# Reading the interface between a minibinder and NadR

The starting design is a helical minibinder of 88 residues, set against the transcription repressor NadR from Erysipelothrix. All structures and binding effects described here come from computation, not from experiment.

Target sequence: MDGESRRQEILSRLLKQDKAISATAFANEFGVSRQIIVGDIALLRASGQDILATSKGYVLNHTHDALIRKVIAVSHTTDQTEIELLTLVKHGAIVENVIIEHPLYGEITGGLNIRTQEDVKDFLSSGVQLLSGLTEGLHLHTIYVQNEADYDALIKDLEQLNILYRN

Starting design: GPEEDLKEFERKIDKAKSKEEAYKHVDEFLKKYLPGLGENFREMKKNPKYLKEFRDALFEEILNEPEDAEFDLLIFKVFFILLKKLNQ

The binder's helix 4 lies between the target's helix at R34 to A46 and its strand at E107 to G111. From that helix, F59 and L63 meet hydrophobic patches, while E60 and E61 form salt bridges with target R45 and R34, respectively. Binder helix 3 runs past target I36 to L43, and helix 5 reaches target Q35 and Y105.

Each step makes several substitutions in the current lead, the best design so far, and is compared with it.

## Helix 4 and the target's strand

Step 1. What would you expect if L37P, E60Y and F80R were applied to the binder?

Prediction: Expect much weaker binding. Y60 keeps the hydrogen bond to the backbone of target G111 but cannot replace the salt bridge to target R45, which binder E53 picks up. P37 only grazes target I36, and proline may disturb helix 3. R80 still lies against target Y105. The lost charge and the proline are both plausible causes.

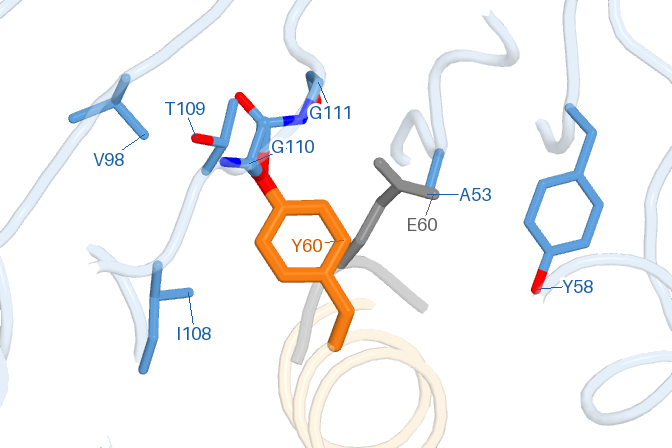
E60Y near target A53, G110 and G111, with the old side chain gray, the new one orange and target residues blue. Here and below, any dashes link polar atoms that lie close in one sampled model; only those that persist from model to model count as bonds in the text.

Step 2. Is a binder with R55Y, E60D and F71W something I'd regret ordering?

Prediction: Probably; modelled binding gets worse. D60 preserves the salt bridge to target R45, but the shorter side chain no longer rests on target G110 and G111. Y55 hydrogen-bonds to the backbone of target Y105 instead of E107 and leaves target I108. W71 meets target Q35 as before. A looser fit along the strand may be the cost.

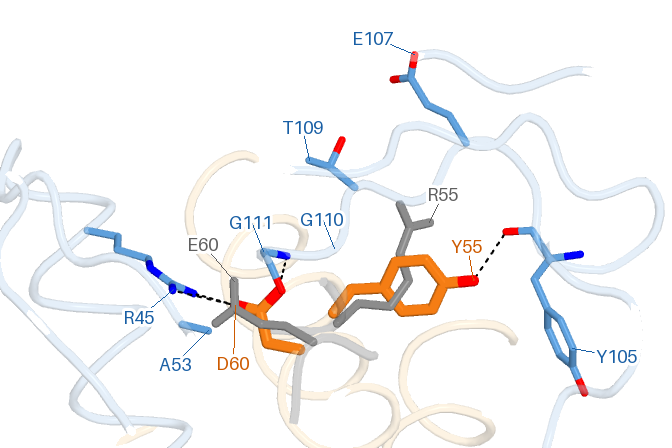
E60D and R55Y with target R45, Y105, E107 and G111.

Step 3. Suppose D56L, A57I and I62W were present. Would this become a poorer binder?

Prediction: Yes, a far poorer one. I57 fills more space against target V38, I41, A42 and R45. However, L56 gives up the hydrogen bond to the backbone of target T109, and W62 loses target L130 without finding another partner. The added hydrophobic contact apparently cannot offset these losses.

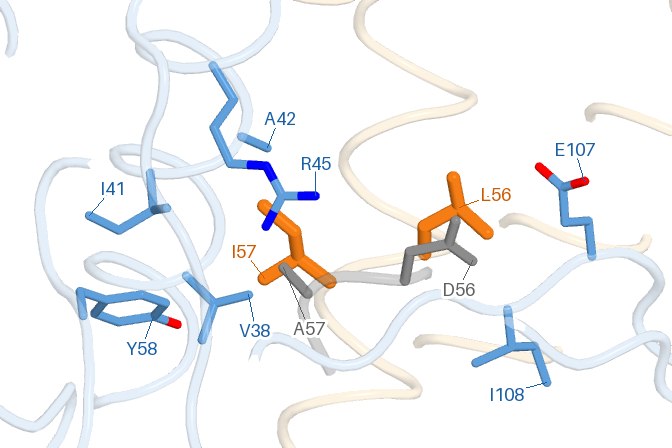
A57I and D56L with target V38, A42, R45 and E107.

Step 4. Would one anticipate the F54N, F59Y, L63Y variant to bind less well than the current lead?

Prediction: Yes, weaker binding is anticipated. N54 hardly reaches target V38, G39 and A42, which the phenylalanine covers. Y59 keeps target I108 and L134 but leaves V98, I100 and L130; its hydroxyl may suit that greasy pocket poorly. Y63 stays against target L112 and F123 but trades backbone hydrogen bonds with target S126 and G127 for one with G111.

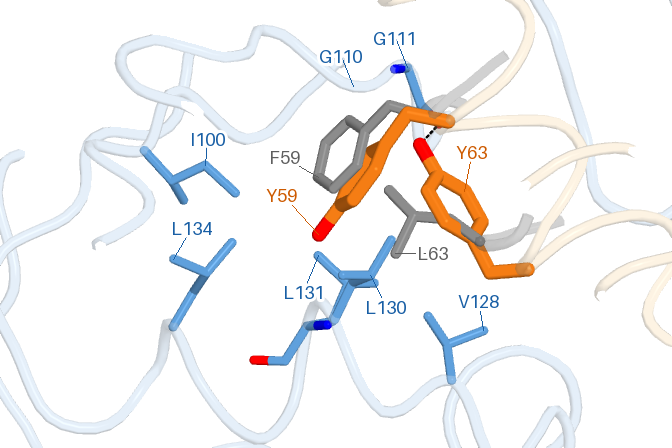
L63Y and F59Y with target I100, G111, L131 and L134.

Step 5. What would you expect from a binder carrying E43K, E60F and E61D?

Prediction: Expect weaker binding, likely. F60 turns toward target I108 and L131, abandoning the salt bridge to R45 and the hydrogen bond to G111. D61 still pairs with target R34 but loses the hydrogen bond to target Y58. K43 brings a positive charge beside target R7. Any of these could contribute.

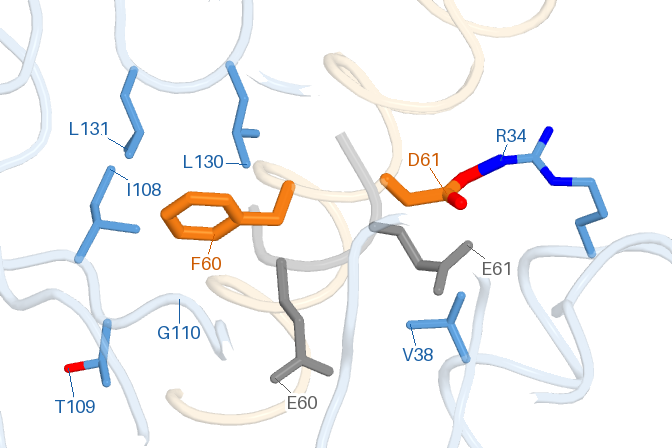
E60F and E61D with target R34, V38, I108 and L131.

## Helix 3 and the edges of the site

Step 6. Would I regret ordering G36E, N40Y and N64P together?

Prediction: Very probably; computed binding gets much worse. E36 gains a hydrogen bond to target S33, and Y40 bonds to target R6, R7 and D40. Yet binder E39 loses its salt bridge to R7, and P64 loses the hydrogen bond to target G111. Proline may also distort the end of helix 4. Extra hydrogen bonds do not guarantee a better design.

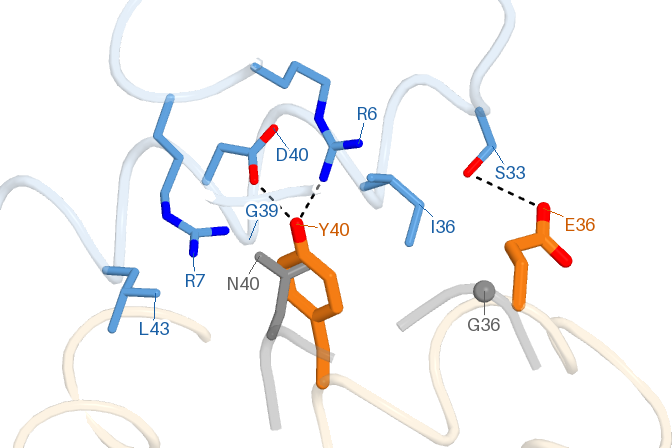
N40Y and G36E with target R6, R7, S33 and D40.

Step 7. Suppose the binder had L34A, Y50K and K84R. Would it bind more poorly?

Prediction: No, about as well as before. A34 drops away from target Q35, which binder L37 now touches. K50 rests on target A46 as the tyrosine does, and R84 leaves target Y105 to brush L104. These edge positions seem tolerant, but the starting design remains the current lead.

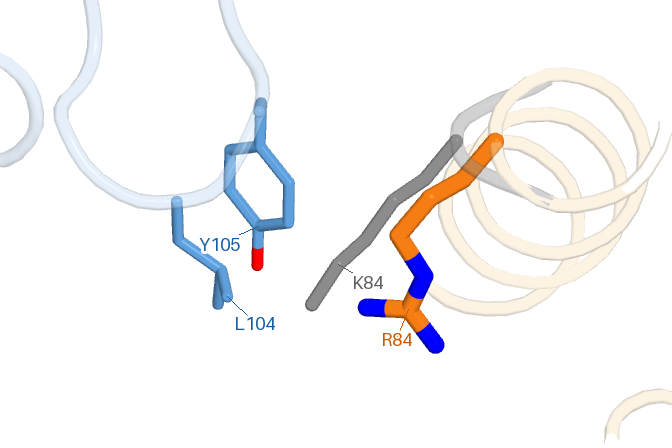
K84R beside target L104 and Y105.

Step 8. Would one anticipate weaker binding from the L37F, E39D, E60W variant?

Prediction: Yes, it is expected to bind less well. F37 adds contact with target G39, and D39 keeps the salt bridge to target R7. W60 lies against target V98 and I108 and bonds to the backbone of T109, but loses R45 and G111, while binder F59 loses target V98. The indole may be crowding its neighbour as well as removing a useful charge.

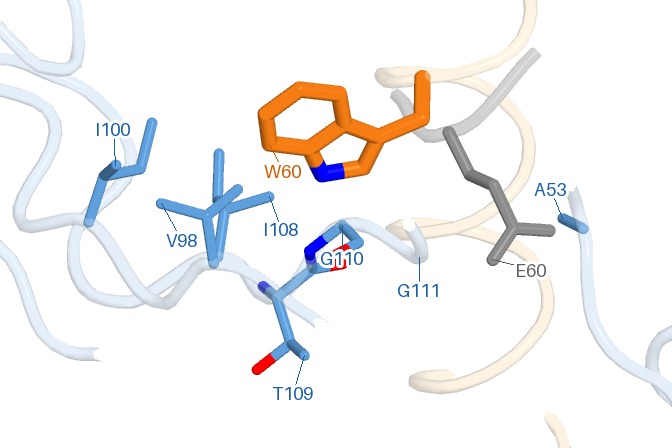
E60W with target V98, I108, T109 and G110.

## The middle and end of helix 4

Step 9. What would you expect if E60K, E61R and L63I were introduced?

Prediction: Expect far weaker binding. The variant has no reliably modelled placement, so its new contacts cannot be read. In the current lead, E60 and E61 pair with target R45 and R34, and reversing both charges would plausibly turn attraction into repulsion. The part played by I63 is unknown.

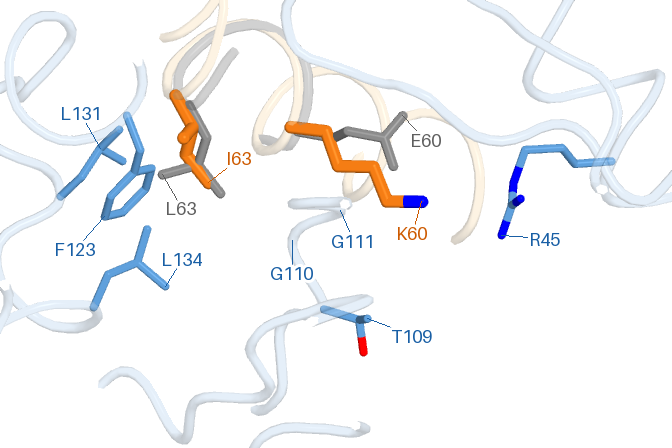
L63I and E60K with target R45, G111 and F123.

Step 10. Is the M44T, K52F, L63G variant an order I'd regret?

Prediction: Probably; predicted binding declines. T44 no longer reaches target G39 and L43, and F52 loses the lysine's hydrogen bond to the backbone of target E107. G63 has no side chain to set against target L112 and F123, and only skims S126 and G127. Glycine may loosen the helix too.

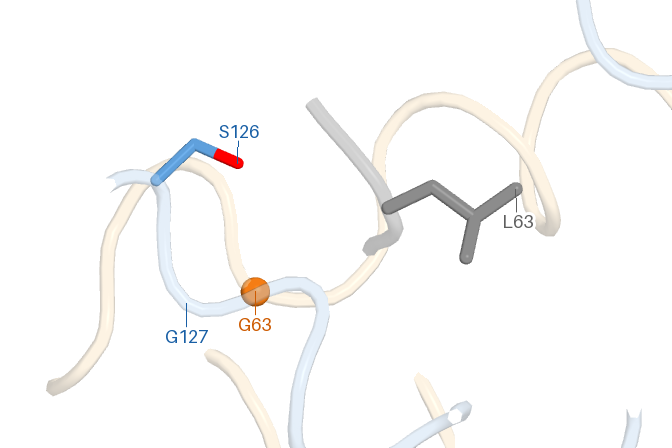
L63G near target S126 and G127, with the old binder overlaid on the new pose.

Step 11. Suppose E43L, F59W and K84F were present. Would the binder be poorer?

Prediction: No, about as good as before. The new leucine at binder position 43 touches target L43, as the glutamate does, and F84 leaves target Y105 for a glancing contact with L104. W59 covers less of the pocket but holds target I100, I108 and L134, suggesting room for another largely nonpolar ring. The current lead is unchanged.

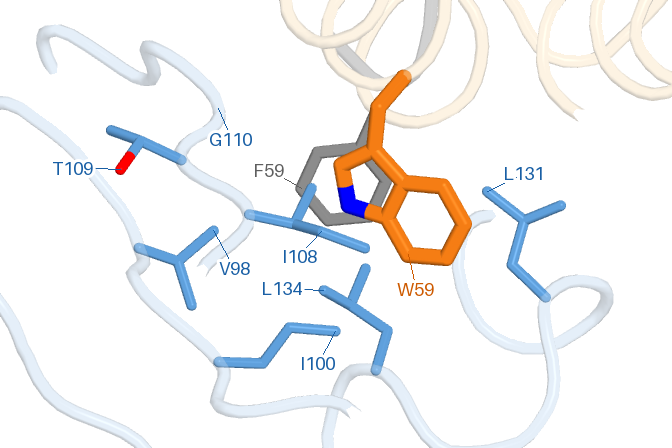
F59W among target I100, I108 and L134.

## Around target S33, G111 and Y105

Step 12. Would one anticipate the L34D, M44L, F71M variant to bind less well than the current lead?

Prediction: No; one would anticipate better binding. D34 exchanges contact with target Q35 for a hydrogen bond to target S33, a sensible match for this polar edge. L44 keeps target L43 but not G39, and M71 keeps target Q35. Binder I62 also gains a backbone hydrogen bond with target G127. No substitution can be credited alone, and all three pass into the new current lead.

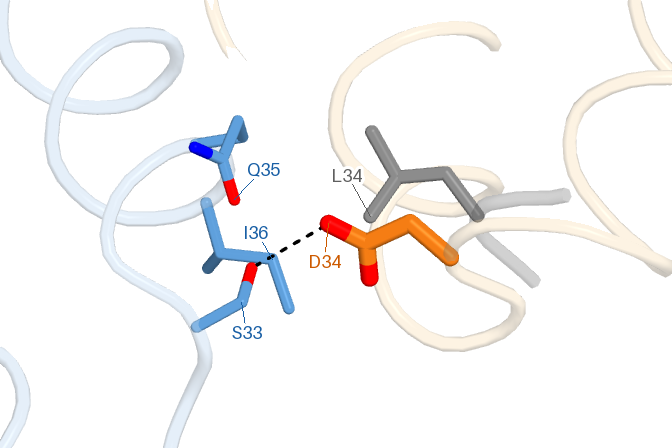
L34D beside target S33, Q35 and I36.

Step 13. What would you expect if D56R, E60Q and E67D were applied?

Prediction: Expect much weaker binding. Q60 resembles glutamate in shape and keeps the hydrogen bond to target G111, but not the salt bridge to target R45. R56 places a positive charge near that same arginine and loses the hydrogen bond to target T109. D67 loses a backbone hydrogen bond with target R34. Poor charge matching around R45 is a likely cause.

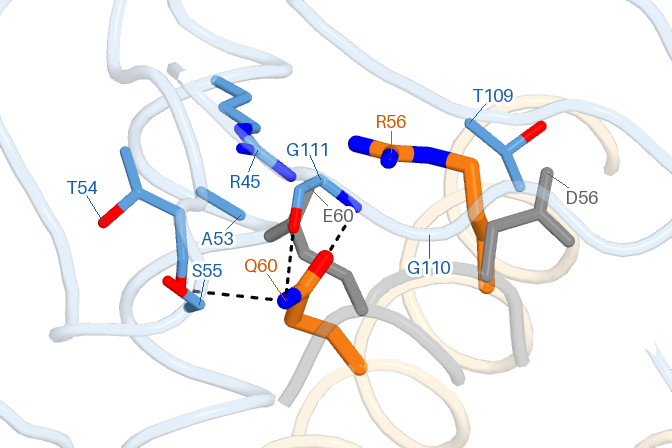
E60Q and D56R with target R45, A53, T109 and G111.

Step 14. Are L44M, N64H and F80L substitutions I'd regret ordering?

Prediction: No, together they improve modelled binding. M44 restores the original residue and its contact with target G39. H64 keeps the hydrogen bond to target G111 and trades target S55 for L112. L80 stays on target Y105 but leaves I108. Binder F59 regains target I100 and L130, so the pocket may be better filled, though the contacts do not single out a cause. This variant becomes the current lead.

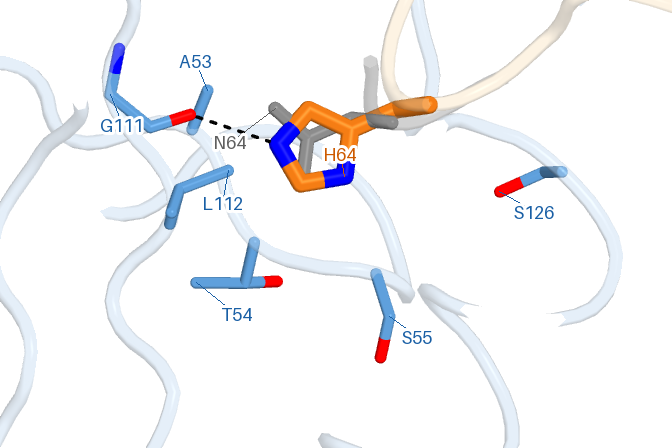
N64H with target T54, S55, G111 and L112.

Step 15. Suppose E39D, D56T and I62P were added. Would this become a poorer binder?

Prediction: Yes, far poorer. D39 loses the salt bridge to target R7, although aspartate keeps it in step 8, so length alone is no explanation. T56 loses the hydrogen bond to target T109. P62 leaves target L130 and may bend helix 4, and binder F59 slips from target I100 and L130.

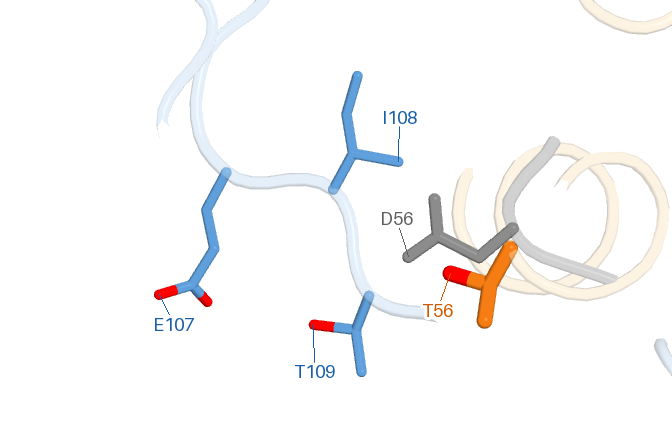
D56T near target E107, I108 and T109.

## What this target wants

The best design comes from step 14 and is predicted to bind far better than the start, with a confidently modelled interface. It carries L34D, N64H, F71M and F80L, with position 44 back to methionine.

Final design: GPEEDLKEFERKIDKAKSKEEAYKHVDEFLKKYDPGLGENFREMKKNPKYLKEFRDALFEEILHEPEDAEMDLLIFKVFLILLKKLNQ

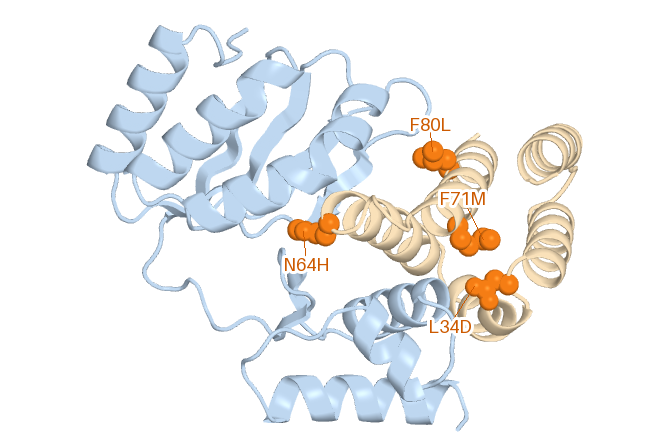
The final complex, with the target pale blue, the binder pale orange and side chains that differ from the start as orange spheres.

The predictions favor an intact helix 4 that combines acidic and hydrophobic side chains. They favor E60 and E61 facing target R45 and R34, and D56 bonding to the backbone of target T109. Every variant replacing E60 or D56 fares worse, even with aspartate at 60, though other substitutions always accompany them. The favored hydrophobic set is F54 over target V38 and A42, phenylalanine or perhaps tryptophan at 59 near target I100 and I108, I62 against target L130, and L63 against target F123.

At the edges, the predictions favor aspartate at 34 near target S33 and histidine at 64 bonding to target G111, together with M71 and L80. Positions 50 and 84 appear forgiving. They argue against prolines in the contacting helices, positive charges facing the target's arginines, and trading the salt bridge at position 60 for aromatic bulk.